Side-chain changes in a minibinder against a DUF2200 protein

The target is a DUF2200 domain-containing protein from the Terrabacteria group.

Target sequence: MSVASVYPHYVTKAEKKGRAKTEVDEIIRWLTGYSQEELEAQFEKQTDFETFFAEAPQLNPSRDLIKGVAFGVRVEDIEEPTMQEILFLDKLIDELAKEKVMDKNLRK

Starting binder sequence: SESRAFIVIAYIEENGDRDDLELHEVVKMAVQGKEEEAVERAAKIFSEKYGGVTEEEFIRIVQ

Computed backbone of the complex, before any changes:
Amino acid sequence: MSVASVYPHYVTKAEKKGRAKTEVDEIIRWLTGYSQEELEAQFEKQTDFETFFAEAPQLNPSRDLIKGVAFGVRVEDIEEPTMQEILFLDKLIDELAKEKVMDKNLRK
Amino acid sequence: SESRAFIVIAYIEENGDRDDLELHEVVKMAVQGKEEEAVERAAKIFSEKYGGVTEEEFIRIVQ
Repeated sequence: MSVASVYPHYVTKAEKKGRAKTEVDEIIRWLTGYSQEELEAQFEKQTDFETFFAEAPQLNPSRDLIKGVAFGVRVEDIEEPTMQEILFLDKLIDELAKEKVMDKNLRK
Repeated sequence: SESRAFIVIAYIEENGDRDDLELHEVVKMAVQGKEEEAVERAAKIFSEKYGGVTEEEFIRIVQ
């Protein structure tokens, strides 16, 4: 399963709630340290999730402040690293769709 | 390489209702390392409740 196959779903989810594709991209760049150009290159290559996070230039250390439930599971409690990163991303996109202010979404 | 548990979670993100408690059980199984159970349960839910895929087709997708 490539990140590129799931990415349109994240954009659609955000846009249905009046948020922009650029905000989705900002979240992904915040989480991973990819530049926009690097992010788009990973989508074009059909990079899988495990490789996507393994090649991330700088996984943001503030992502450890992300807490809450995604699909009935507390994301901070997940032990498998790649699965935790996937659900961190899912949690951030869900918060974008439900919240008005990006500053609260991107932990500091 | 990507495990079937990751593929199941990605499939749920693309195709599932975020509030579906049956899918929450599948995600819990996946994060606990219960890969076979997660795949089998997801295959039933998506074939029987959501439609658009048979159990056999689902199993092929996550292989």

All structures here are predictions, and every binding outcome is computed from their interfaces rather than measured.

The first variant changes the binder by E2→L and ranks better than the start. E2, in a loop, hydrogen-bonds to the backbone of target M1 but also lies against target D48, bringing two negative charges together. Leucine gives up those contacts and rests against target E80 instead. Relief of the repulsion probably outweighs the lost bond, and this variant becomes the baseline.

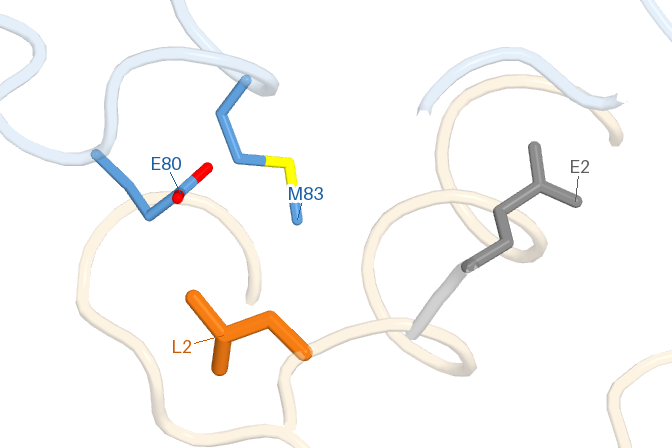
E2→L with the old binder laid onto the new pose, showing the old side chain in gray, the new one in orange, and target E80 and M83 in blue. Each close-up shows one of several predicted models, with close polar atoms joined by dashes; the discussion ignores those that don't recur across predictions.

With E13→Q + R18→G, the design ranks worse. Binder E13, in helix 1, hydrogen-bonds to target Y10 and sits near the like-charged D90, while the binder's loop residue R18 forms salt bridges with target D90 and D94 and touches F71. The variant cannot be placed reliably on the target. Losing the salt bridges is a plausible cost, but the two changes cannot be judged separately. Neither is kept.

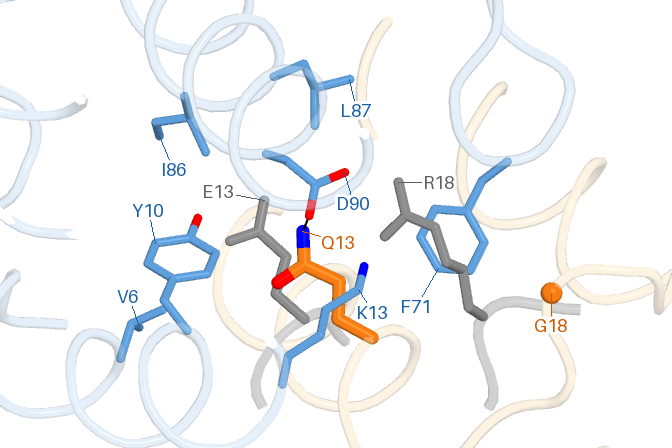
E13→Q + R18→G, with target Y10, K13, F71 and D90 among the residues drawn.

H24→I, in the binder's helix 2, ranks far worse. In the baseline, the histidine lies against F71 and G72 in a target loop. There is no trustworthy pose for the isoleucine variant, so we can only infer that a flat, polar ring suits this spot better than a branched hydrocarbon.

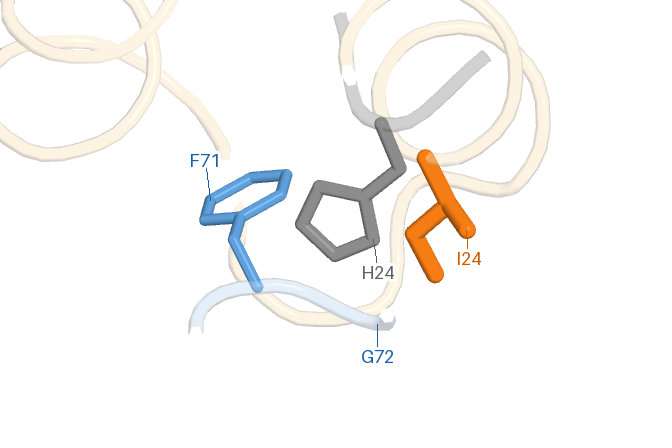
H24→I beside target F71 and G72.

The variant V27→S ranks far worse as well. Binder V27 sits about one helical turn from H24 and contacts target F71 and V73. Serine is smaller and polar, so it would probably cover these nonpolar side chains poorly, although the modelled complex is too uncertain to show this.

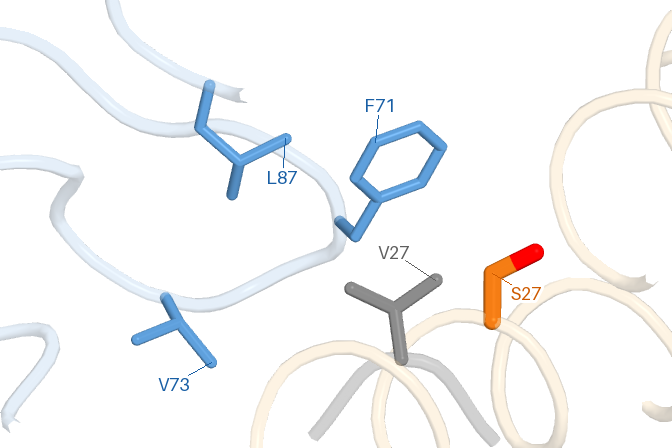
V27→S with target F71, V73 and L87.

Returning to binder position 24, H24→V ranks far worse and gives no dependable pose. Like isoleucine, valine branches close to the backbone and has no ring to lay against target F71 and G72. The two results suggest that hydrophobicity alone cannot replace histidine here, and H24 stays.

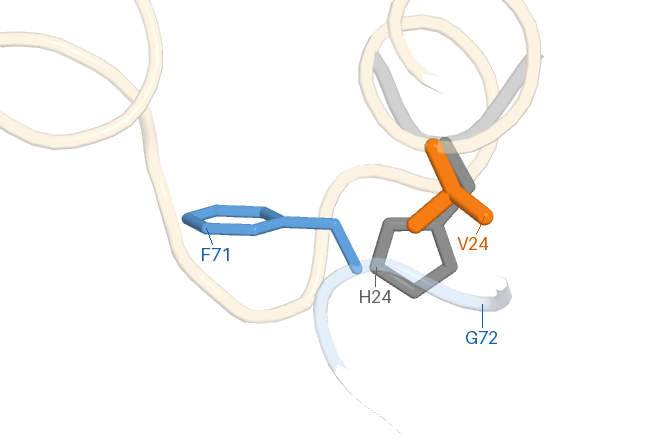
H24→V laid onto the earlier design's pose, next to target F71 and G72.

E13→I ranks far better than the baseline. Isoleucine preserves the backbone hydrogen bond to target H9 and still touches target F71 and D90. The hydrogen bond to target Y10 gives way to packing against that residue, and there is no longer a negative charge beside D90. The likely lesson is that a site flanked by two aromatic rings and an acid prefers a nonpolar side chain to another acid. Elsewhere, binder E14 now meets target M1, and binder V31 meets target M83. I13 joins L2 in the baseline.

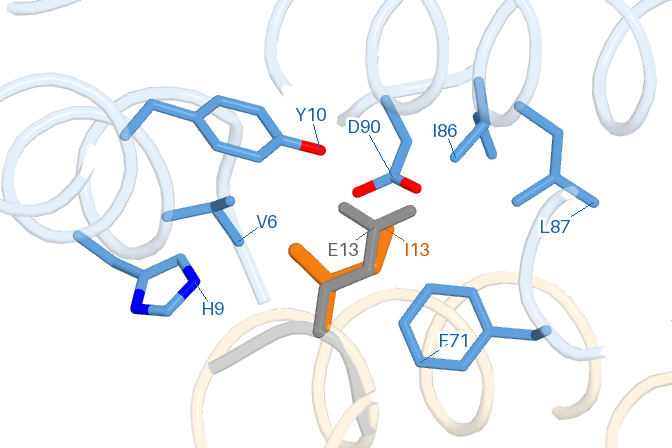
E13→I among target residues including H9, Y10, F71 and D90.

Shortening the neighboring acid in helix 1, E14→D, leaves the ranking about the same. Both side chains touch target M1 and carry the same charge, so one methylene group seems to matter little. The baseline retains E14.

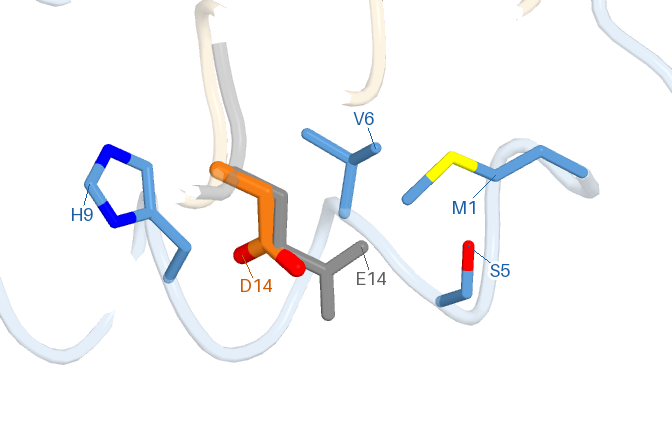
E14→D with target M1, S5, V6 and H9.

With V27→P, the binder ranks far worse. The valine contacts target F71 in the current baseline, while the proline variant's placement is uncertain. Proline lacks the backbone NH that a helix uses for hydrogen bonding and may distort helix 2. Taken with the serine result, this suggests that the position needs nonpolar contact from a well-formed helix.

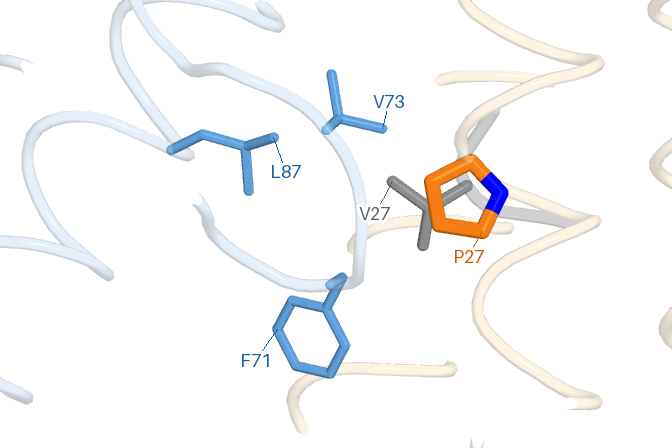
V27→P near target F71, V73 and L87.

F6→Q, in helix 1, ranks about level with the baseline. The phenylalanine spreads across target E50, E80, T82, M83 and I86. Glutamine keeps the contacts with T82 and M83 and hydrogen-bonds to E80, while the binder's N-terminal residues find new partners. The polar bond may compensate for the reduced packing. The change is not adopted here.

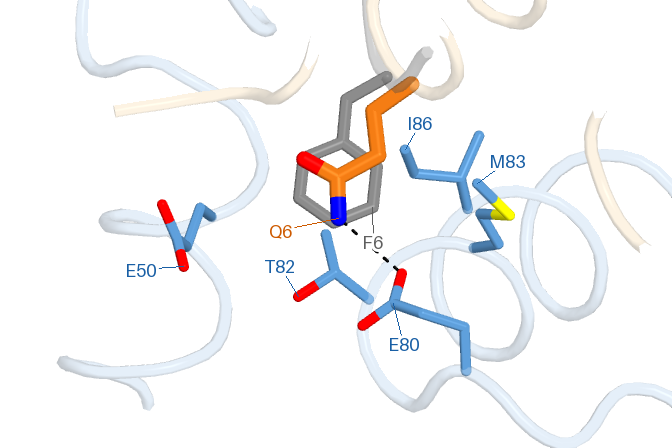
F6→Q with target E50, E80, T82, M83 and I86.

The pair R18→H + A30→Y ranks far worse. Histidine still touches target F71 and hydrogen-bonds to D90, but the salt bridges to target D90 and D94 are gone. In helix 2, tyrosine presses on target M83, which alanine only grazes, and neighboring binder V31 loses its contacts with target I78 and M83. Lost charge pairing, crowding by the large ring, or both could be responsible. The baseline stands.

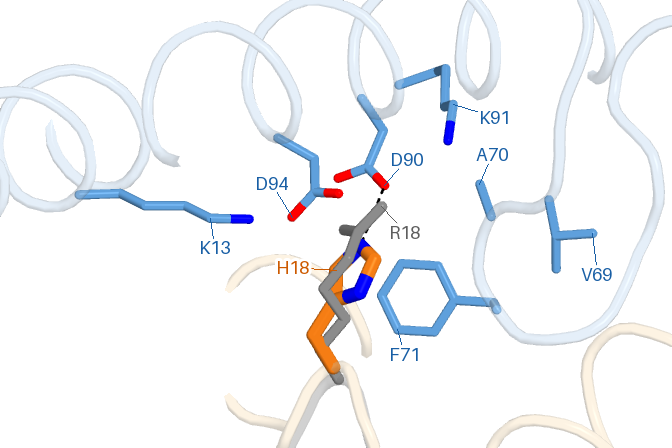
The R18→H change, with target residues including K13, F71, D90 and D94.

F6→Q + I7→N ranks better. Q6 lies against target T82 and M83. Next to it in helix 1, N7 retains the isoleucine's contact with target M1 and adds a hydrogen bond to its backbone. Binder I9 also gains a contact with target L87, and binder I61 with target M1. Because F6→Q alone makes little difference to this same baseline, the gain points to I7→N, at least in the presence of Q6, and plausibly to its new hydrogen bond. Both changes are carried forward.

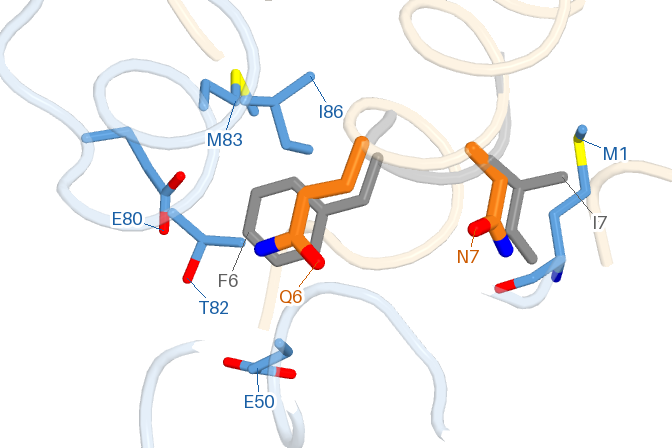
F6→Q + I7→N, with target M1, E80, T82 and M83 among the residues shown.

N7→S + E14→V makes no real difference to the ranking and is not kept. Serine hydrogen-bonds to the backbone of target M1 as asparagine does, consistent with a role for a small polar side chain here. Valine settles against target V6 and H9, which E14 only brushes, yet the pair brings no net gain.

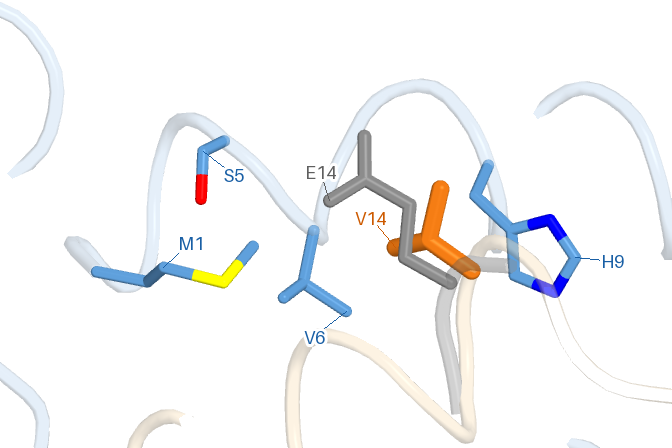
The E14→V change beside target M1, S5, V6 and H9.

R18→Q also ranks about the same. Arginine pairs with target D90 and D94, but it brings its positive charge close to target K13 and K98. Neutral glutamine hydrogen-bonds to target K13 and D94 and keeps the contact with F71. New bonds and reduced repulsion may offset the lost salt bridges, which cautions us against blaming the earlier glycine and histidine variants on charge alone. R18 remains in the baseline.

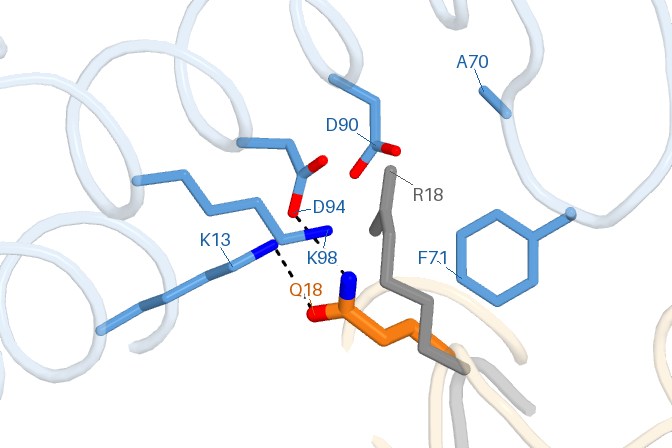
R18→Q with target K13, A70, F71, D90, D94 and K98.

Reversing a charge with E14→R leaves the ranking essentially unchanged. Where glutamate hardly reaches the target, arginine touches target S5 and hydrogen-bonds to its backbone. The contacts do not explain why this brings no benefit, and the change is set aside.

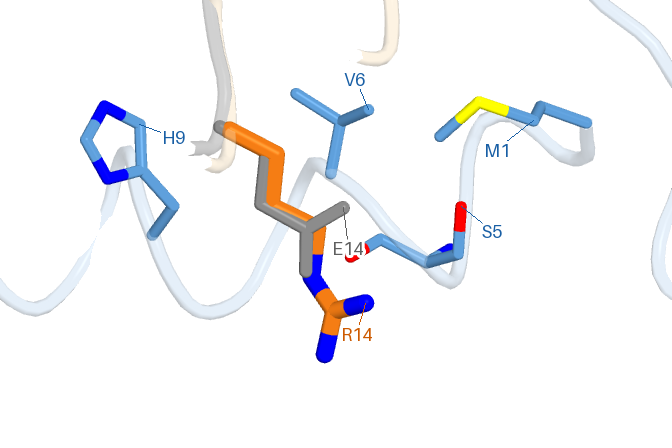
E14→R near target M1, S5, V6 and H9.

The variant A10→L + E14→A ranks on a par with the baseline and does not replace it. Binder A10, in helix 1, contacts target M1 and F49, and leucine keeps both while extending to target I86. Alanine at binder position 14 only skims target V6 and H9. Binder N7 and I61 lose their packing against target M1, so gains and losses may cancel.

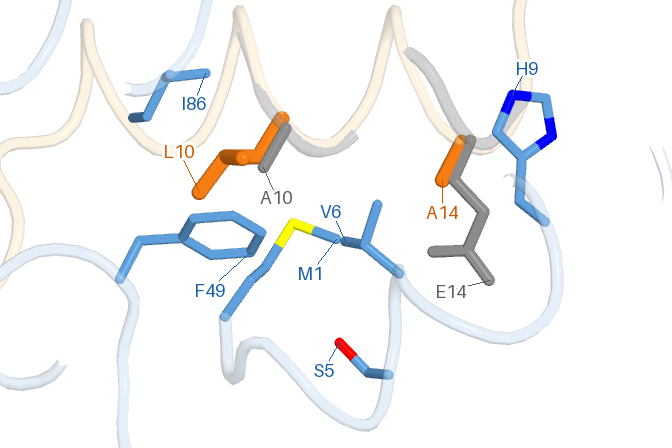
A10→L + E14→A with target M1, S5, V6, H9, F49 and I86.

Y11→F, in helix 1, ranks about the same. Either ring rests against target M1, which suggests that the tyrosine hydroxyl contributes little. Y11 is retained.

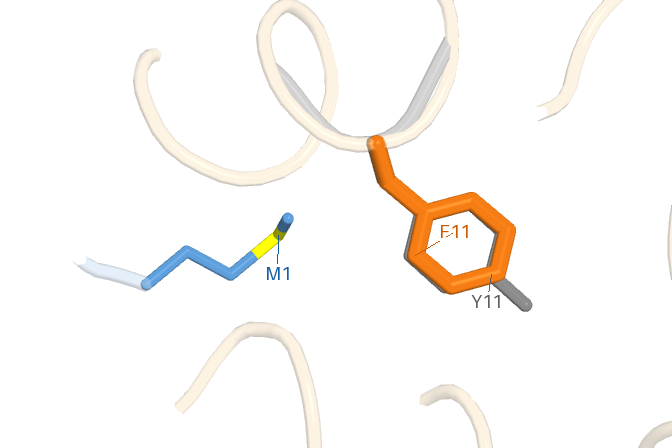
Y11→F beside target M1.

The best design in the series carries E2→L + F6→Q + I7→N + E13→I. It ranks far better than the start, and its interface is predicted with confidence.

Final binder sequence: SLSRAQNVIAYIIENGDRDDLELHEVVKMAVQGKEEEAVERAAKIFSEKYGGVTEEEFIRIVQ

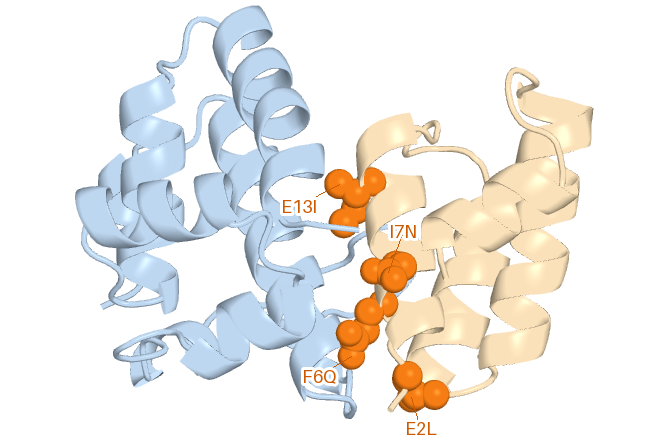
The whole final complex, with the target in pale blue, the binder in pale orange, and side chains that differ from the start as orange spheres.

Against this target, the predictions favor a binder that surrounds target F71, using I12 and I13 from helix 1, R18 from the loop, and H24 and V27 from helix 2. The clearest preferences are for nonpolar isoleucine at binder position 13, the histidine ring at 24 and compact, nonpolar valine at 27. Position 18 accepts arginine or glutamine, both able to touch target F71 while making polar contacts with D94. Binder I9 and V31 cover the patch around target M83, although no variant tests them.

Near the binder's N-terminus, the predictions favor leucine over glutamate at position 2 and, alongside Q6, a small polar residue at 7 that can hydrogen-bond to the backbone of target M1. Positions 6, 10, 11 and 14 tolerate the changes tried, and extra contacts there bring no clear gain. The predictions disfavor acidic side chains beside target D48 or D90, branched aliphatic residues at binder position 24, serine or proline at 27, and the pairs E13→Q + R18→G and R18→H + A30→Y.